Researcher: The target is a BlaI/MecI/CopY family transcriptional regulator from Holdemanella, possibly just one domain of it. The site spans helices, strands and a loop, and the binder is a nanobody.

Target: MKYIQFTKKENEIMDILWKHDVAMSANDIKLASKDLSINTIQQTLQKLLEIKYINVAGIGQNKKAITRLYRPVISEAEYVNSFIGEDTRAKISAYFVEHTDD

Starting nanobody: QVQLQESGGGLVQAGGSLRLSCAASGRTESISFTGWFRQAPGTEREFVAAIDLELNEIYYADSVKGRFTISIDKAKNTVYLQMNSLKPEDTAVYYCAAGAGDRPGETDSYWGQGTQVTVSS

Computed backbone of the complex, before any changes:
Amino acid sequence: MKYIQFTKKENEIMDILWKHDVAMSANDIKLASKDLSINTIQQTLQKLLEIKYINVAGIGQNKKAITRLYRPVISEAEYVNSFIGEDTRAKISAYFVEHTDD
Amino acid sequence: QVQLQESGGGLVQAGGSLRLSCAASGRTESISFTGWFRQAPGTEREFVAAIDLELNEIYYADSVKGRFTISIDKAKNTVYLQMNSLKPEDTAVYYCAAGAGDRPGETDSYWGQGTQVTVSS
Repeated sequence: MKYIQFTKKENEIMDILWKHDVAMSANDIKLASKDLSINTIQQTLQKLLEIKYINVAGIGQNKKAITRLYRPVISEAEYVNSFIGEDTRAKISAYFVEHTDD
Repeated sequence: QVQLQESGGGLVQAGGSLRLSCAASGRTESISFTGWFRQAPGTEREFVAAIDLELNEIYYADSVKGRFTISIDKAKNTVYLQMNSLKPEDTAVYYCAAGAGDRPGETDSYWGQGTQVTVSS
């Protein structure tokens, strides 16, 4: 499957989700983000959810609110791999086989 | 503004069943998520079950899967929690919750007052 290239904001949010081992709320993502606003995060999460790159893995709460908890559906490896050709993929695999015994 | 009112709690013997109801009133058209949390004395409030109305998805805590069923009657604006095979560890105050999800500009969540469920051994 060929994936849509992320905008800068989408990539930042997906990087946060890929880096963390737990489902995250929009507020959790904001705390991990440098400068994204909560509204931008919520808008971006809605888009990523619509195209099924993330899902809602659970429901959580903070002091006064209940929230969705998000996880990535696609892995970083799957995403990156979708943009490279079969020949390049084979060369990358051969590189790792050749260099893992060093 | 949304008001939530729970009902259906009570005392029941282990192995028994109860059905909780949560009636919603007010501006309910903005609700995208509804569900149940519970809190036993001396513990933090914990998730039980929820319906995400936008995604048409249902979620359960592992401790209640297979025993509890959440459902909704949209015409009555009422969410239900059918609790079967009840255990003493299910004893808690059960809270209904509703929210607008994570839509931009929609951050409010609403909570009911709670209904006590007591499961005796």

How do they meet?

Modeller: Binder Phe33, Phe37, Phe47 and Trp111 cover target Ile59 and Ile66 between them, while CDR2 and CDR3 reach target Arg68 and Gln42, respectively. Numbering is sequential along each chain, not an antibody scheme. Every structure and binding effect here is a model's presumably reasonable guess, not a measurement.

Researcher: Mutations are always in the binder, and each mutant builds on the best design so far, the parent sequence. Take Y59F+D102N. In CDR2, Tyr59 lies against target Val56, Ala57 and Ile59, hydrogen bonding to Val56's backbone. Asp102 in CDR3 has no steady partner.

Modeller: Computed binding is essentially unchanged, so the parent stays. Phe59 loses the hydrogen bond but keeps the packing and adds target Gly58, suggesting the ring matters more than its hydroxyl. Asn102 stays unengaged.

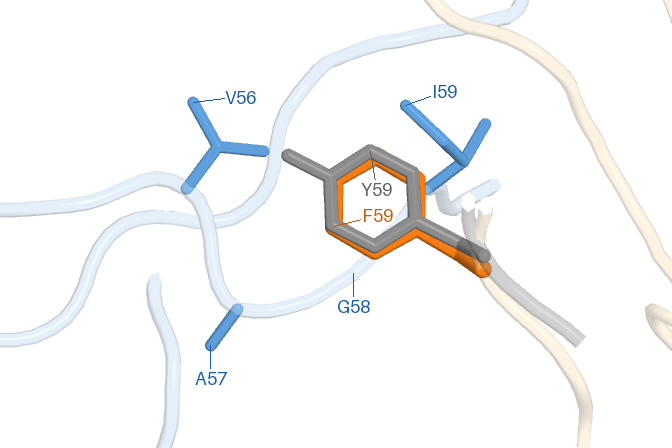
Y59F beside Val56, Ala57, Gly58 and Ile59, with the old side chain gray, the new one orange and target residues blue. Here and below, any dashes link polar atoms that lie close in one sampled model; the description keeps to bonds found in a majority of the models.

Researcher: What about E54F+E106T? Glu54 in CDR2 forms a salt bridge with target Arg68, and Glu106 in CDR3 grazes target Gln42.

Modeller: It scores below the parent, with no reliable pose. Two negative charges go at once, and neither mutation can be singled out.

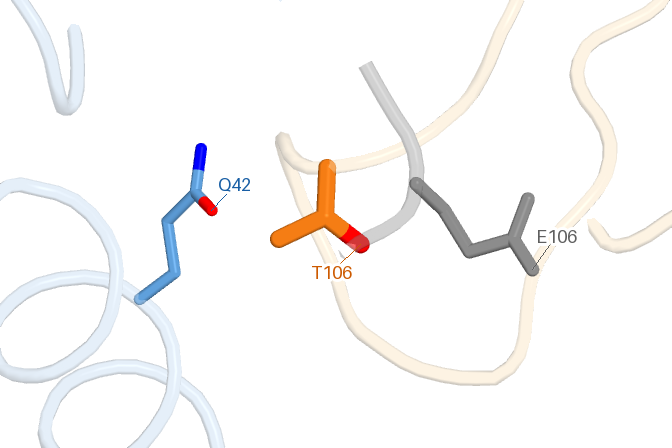
E106T near target Gln42.

Researcher: And E29D+F33L, in CDR1? Glu29 has no lasting contact, while Phe33 rests on target Ile59 and Ile66.

Modeller: Computed binding goes up sharply, making this the parent sequence. Asp29 remains free, while Leu33 meets target Ile66, Thr67 and Arg68. Binder Phe37 gains target Gly60, and binder Arg45 gains a backbone hydrogen bond to target Gln61. The smaller leucine may let the surfaces settle together, though its effect isn't isolated.

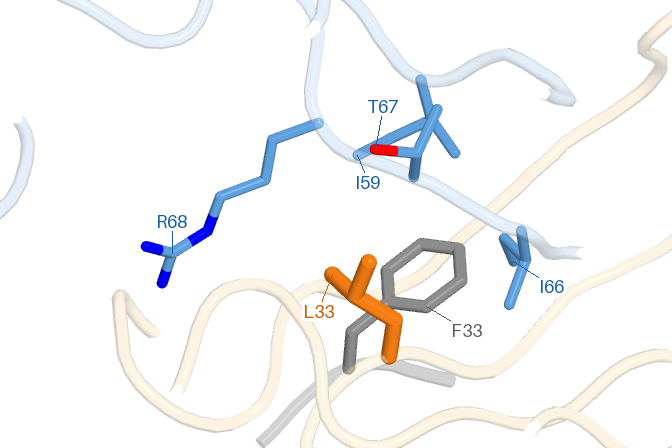
F33L with target Ile59, Ile66, Thr67 and Arg68.

Researcher: How does L55F+E106R fare? Leu55 in CDR2 touches target Leu49, Val56 and Arg68, and Glu106 skims target Gln42.

Modeller: It is a poorer predicted binder. Phe55 loses target Val56, Arg106 finds no steady partner, and binder Ser109's hydrogen bond shifts from target Ile66's backbone to Lys64's. A flat ring may fit this patch less well than leucine.

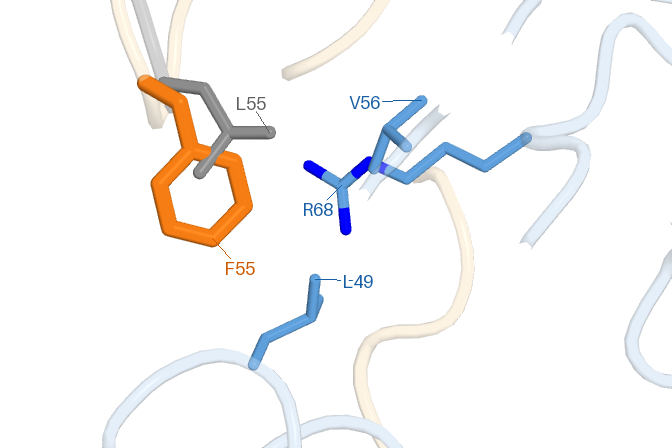
L55F with target Leu49, Val56 and Arg68.

Researcher: Consider L33N+A98L. Leu33 spans target Ile66 to Arg68, and Ala98 in CDR3 just brushes Ile66.

Modeller: The pair is predicted to be very harmful. Asn33 keeps only target Ile66, Leu98 adds nothing, and binder Ala97 loses Ile66. Polar asparagine probably covers this greasy spot poorly.

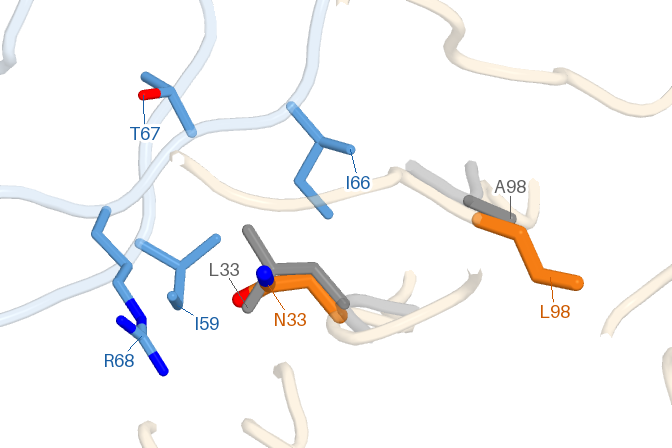
L33N+A98L with target Ile59, Ile66, Thr67 and Arg68.

Researcher: What of G99P+D102N, in CDR3? Gly99 grazes target Ile66. In this parent, Asp102 lies against target Gln42 and Tyr70, hydrogen bonding to the latter.

Modeller: It scores far below the parent. Pro99 sits on target Ile66, but Asn102 loses both partners and binder Glu54 loses its salt bridge. Proline may reshape the loop, and D102N, tolerated earlier, now has contacts to lose.

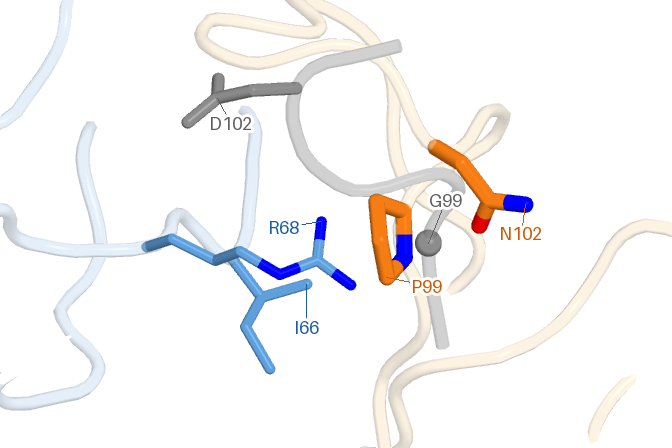
G99P+D102N near target Ile66 and Arg68, with the old binder superposed on the new pose.

Researcher: And G35M+Y59T? Gly35 in CDR1 lightly touches target Ile66, and Tyr59 covers target Val56 through Ile59.

Modeller: Computed binding drops steeply, and no dependable pose emerges. Methionine may crowd a tight space, while threonine lacks the ring's broad face.

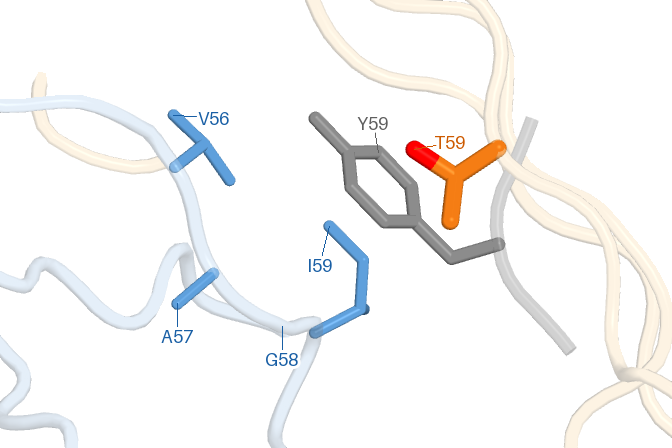
Y59T with target Val56, Ala57, Gly58 and Ile59.

Researcher: Take D52W+P104E. Asp52 in CDR2 pairs with target Arg68, and Pro104 in CDR3 rests on target Gln42 and Gln43.

Modeller: This is a much poorer predicted binder, with an uncertain placement. Losing either the salt bridge or proline's rigid ring could explain it.

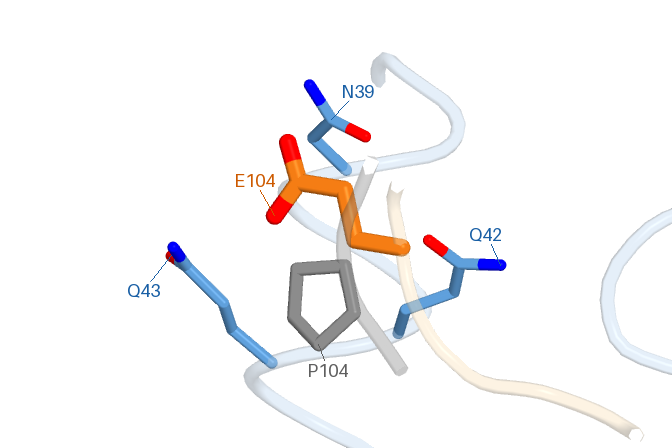
P104E superposed on the parent pose, near target Asn39, Gln42 and Gln43.

Researcher: What about E54M+P104V? Glu54 bridges to target Arg68, and Pro104 leans on those same glutamines.

Modeller: It scores well below the parent. The nanobody docks differently, with Met54 on target Leu49 and Arg68, and Val104 bonding backbone to backbone with target Ile66. Proline may have been holding CDR3 in shape.

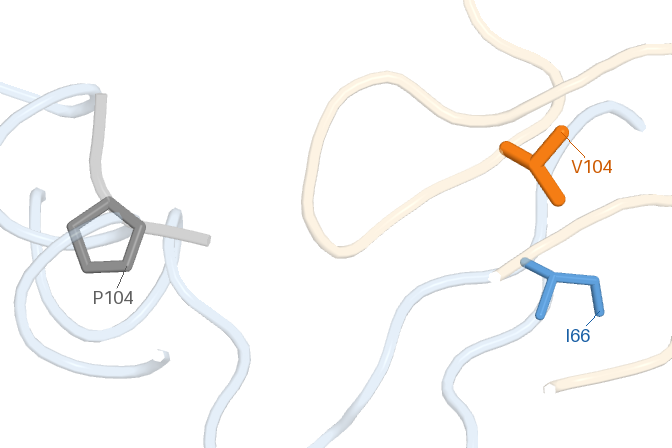
P104V near target Ile66, with the old binder superposed on the new pose.

Researcher: And E106Y+S109R, in CDR3? Glu106 skims target Gln42, while Ser109 touches target Ala65 and hydrogen bonds to Ile66's backbone.

Modeller: The pair is predicted to be helpful and becomes the parent sequence. Arg109 keeps target Ala65, and its longer side chain reaches Lys63's backbone. Tyr106 has no steady contact. Binder Asp102 gains a hydrogen bond to target Gln42, while binder Gly105 loses one to target Asn39. Either mutation could be responsible.

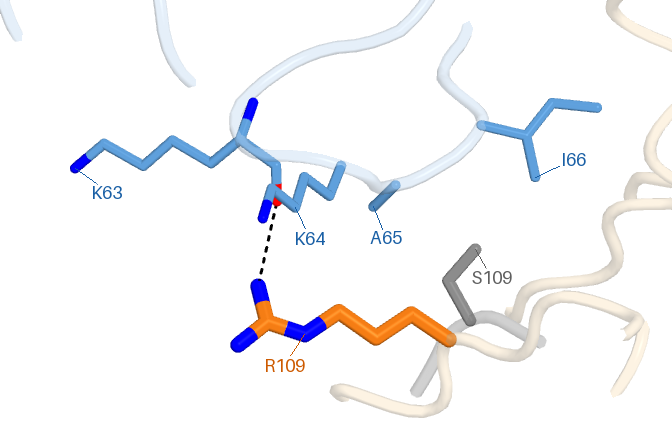
S109R with target Lys63, Lys64, Ala65 and Ile66.

Researcher: How about D52K+A98G? Asp52 pairs with target Arg68, and Ala98 brushes target Ile66.

Modeller: Computed binding falls a long way, leaving no trustworthy pose. Lysine probably repels the arginine, and glycine may loosen CDR3.

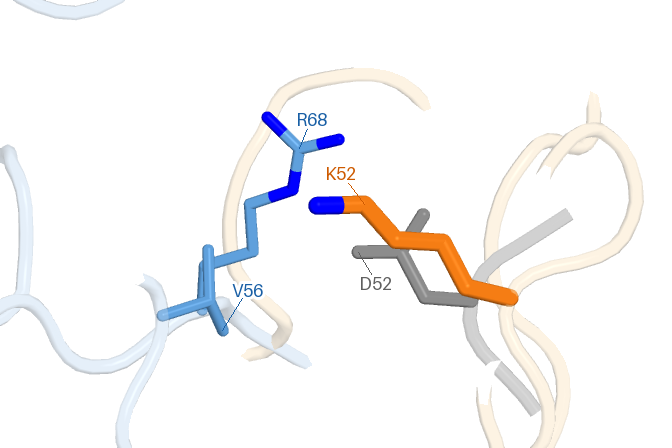
D52K superposed on the parent pose, near target Val56 and Arg68.

Researcher: Consider T34S+G35N. Both CDR1 residues only graze target Ile66.

Modeller: It scores far lower, without a convincing pose. Such light contacts explain little, though both replacements of Gly35 fit the idea that space there is scarce.

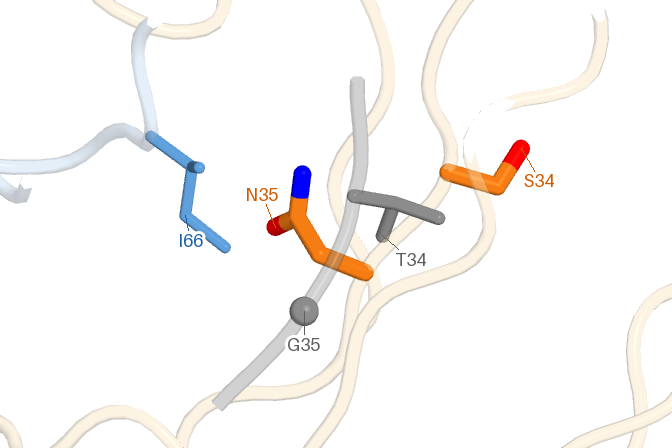
T34S+G35N beside target Ile66.

Researcher: What of E54G+R109S? Glu54 bridges to target Arg68, and Arg109 reaches target Lys63 and Ala65.

Modeller: It is predicted to be harmless but no better, so the parent stays. Gly54 scarcely touches Arg68, and Ser109 keeps only Ala65. Binder Gly101 and Gly105 gain backbone hydrogen bonds to target Arg68 and Asn39, perhaps compensating. Neither Glu54 nor Arg109 looks indispensable.

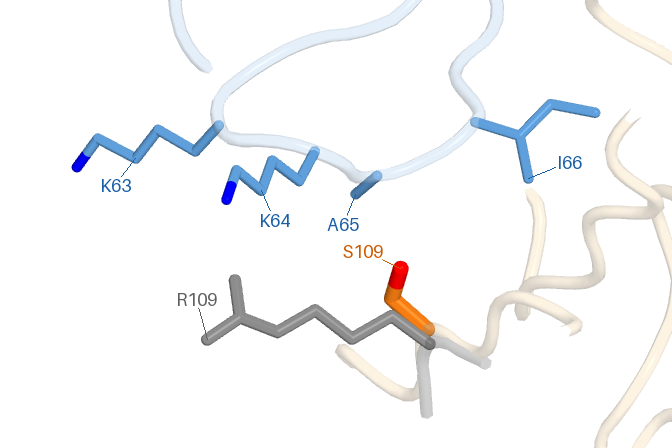
R109S with target Lys63, Lys64, Ala65 and Ile66.

Researcher: And D102L+R109S? Asp102 hydrogen bonds to target Gln42 and Tyr70, and Arg109 to target Lys63's backbone.

Modeller: This is a far poorer predicted binder, with no settled pose. R109S was tolerated alongside E54G, so suspicion falls on leucine, whose side chain cannot hydrogen bond.

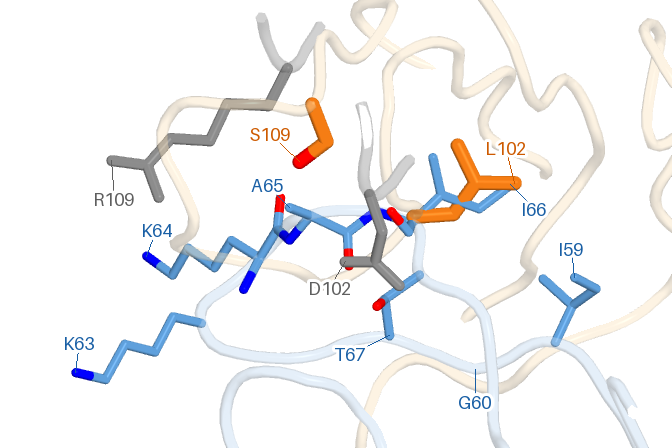
D102L+R109S superposed on the parent pose, near target Ile59, Gly60 and Lys63 through Thr67.

Researcher: Take L55E+G99I. Leu55 lies against target Leu49, Val56 and Arg68, and Gly99 skims target Ile66.

Modeller: The pair is predicted to be very harmful, and the placement is unreliable. Glutamate may be costly on a largely hydrophobic patch, and isoleucine may crowd the loop.

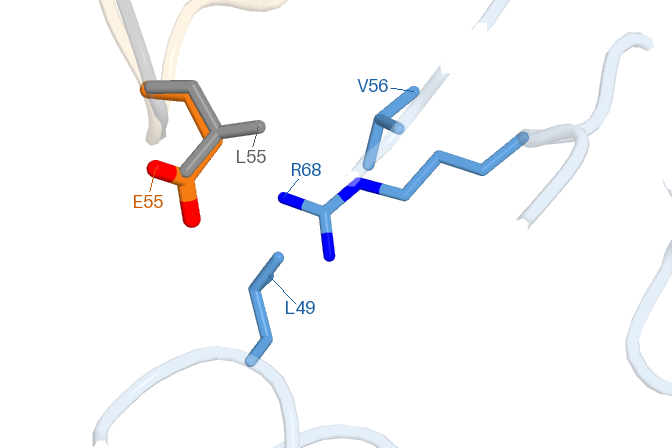
L55E superposed on the parent pose, near target Leu49, Val56 and Arg68.

Researcher: What about D102L+P104G? Asp102 bonds to target Gln42 and Tyr70, and Pro104 rests on target Gln42 and Gln43.

Modeller: Computed binding goes down heavily. Leu102 shifts to target Gln46, and Gly104 has no lasting contact. CDR3 seems to lose both polar anchoring and rigidity.

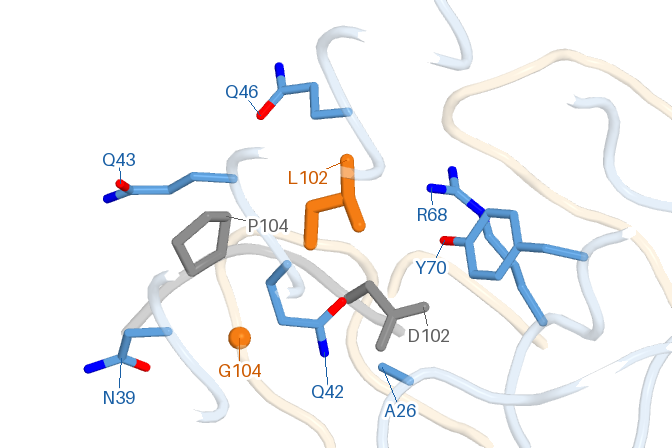
D102L+P104G with target residues including Gln42, Gln43, Gln46 and Tyr70.

Researcher: And E54S+D102E? Glu54 pairs with target Arg68, and Asp102 with target Gln42 and Tyr70.

Modeller: It scores below the parent. Ser54 still hydrogen bonds to Arg68, but Glu102 moves to target Ala26 and Thr67. Since position 54 can tolerate glycine, the longer acid is the likelier cause.

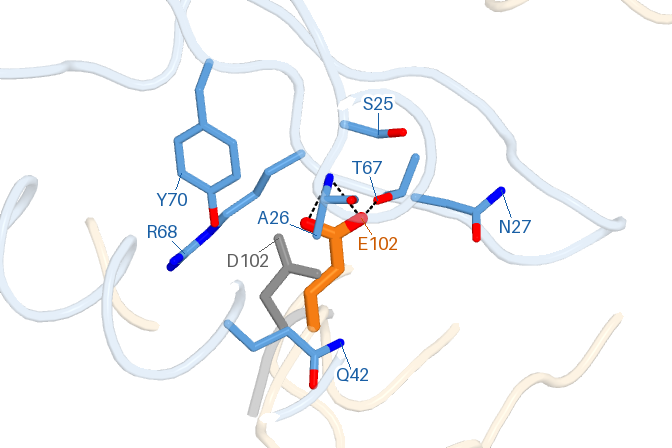
D102E with target residues including Ala26, Gln42, Thr67 and Tyr70.

Researcher: How does Y59W+G105M fare? Tyr59 covers target Val56, Gly58 and Ile59, and Gly105 in CDR3 brushes target Asn39 and Gln42.

Modeller: It is a much poorer predicted binder. Trp59 keeps that packing and adds target Ala57, but Met105 has no steady partner, and binder Asp102 loses its bond to target Gln42. The loop may need glycine, though tryptophan's bulk could also matter.

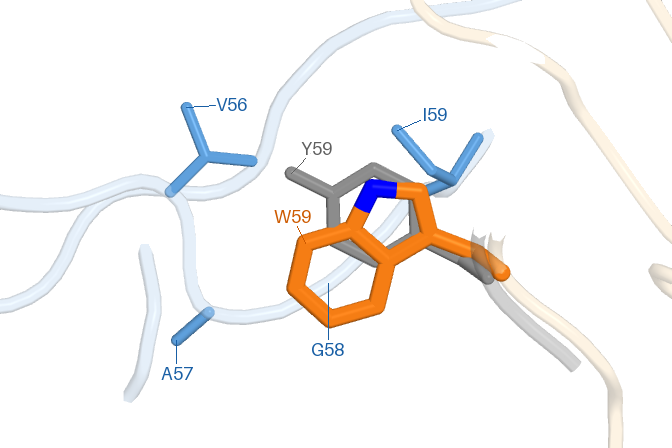
Y59W with target Val56, Ala57, Gly58 and Ile59.

Researcher: Consider D52N+P104F. Asp52 bridges to target Arg68, and Pro104 leans on target Gln42 and Gln43.

Modeller: Computed binding drops sharply, with no credible pose. Asparagine keeps the shape but removes the charge, while phenylalanine adds bulk. Either could be the cause.

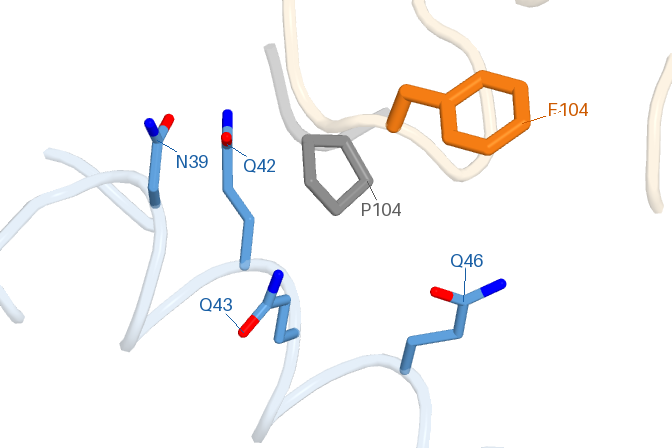
P104F superposed on the parent pose, near target Asn39, Gln42, Gln43 and Gln46.

Researcher: Which design comes out best?

Modeller: The one carrying E29D+F33L+E106Y+S109R. It scores far above the start, with a confidently predicted interface.

Its sequence: QVQLQESGGGLVQAGGSLRLSCAASGRTDSISLTGWFRQAPGTEREFVAAIDLELNEIYYADSVKGRFTISIDKAKNTVYLQMNSLKPEDTAVYYCAAGAGDRPGYTDRYWGQGTQVTVSS

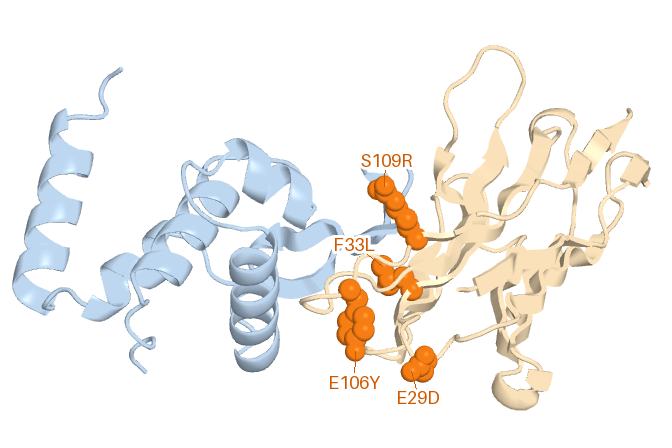
The final complex, with the target pale blue, the binder pale orange and side chains that differ from the start as orange spheres.

Researcher: So what does this target want from a binder?

Modeller: The predictions favor hydrophobic cover for its strands, with polar contacts alongside. Binder Leu33, Phe37 and Ala97 surround target Ile66, while binder Phe47, Ala50 and Tyr59 cover target Ile59. Position 59 suits tyrosine or phenylalanine, and position 55 suits leucine against target Leu49 and Val56. Framework Arg45 and Trp111 hold target Gln61 and Lys64.

They also favor binder Asp52 facing target Arg68, binder Asp102 bonding to target Gln42 and Tyr70, and a compact binder Pro104 against the target's glutamines. Positions 54 and 109 look more forgiving.

They argue against removing the charge at 52, replacing Pro104, placing polar side chains at 33 or 55, and enlarging binder Gly35, Gly99 or Gly105. Because the mutations come in pairs, each preference remains an inference.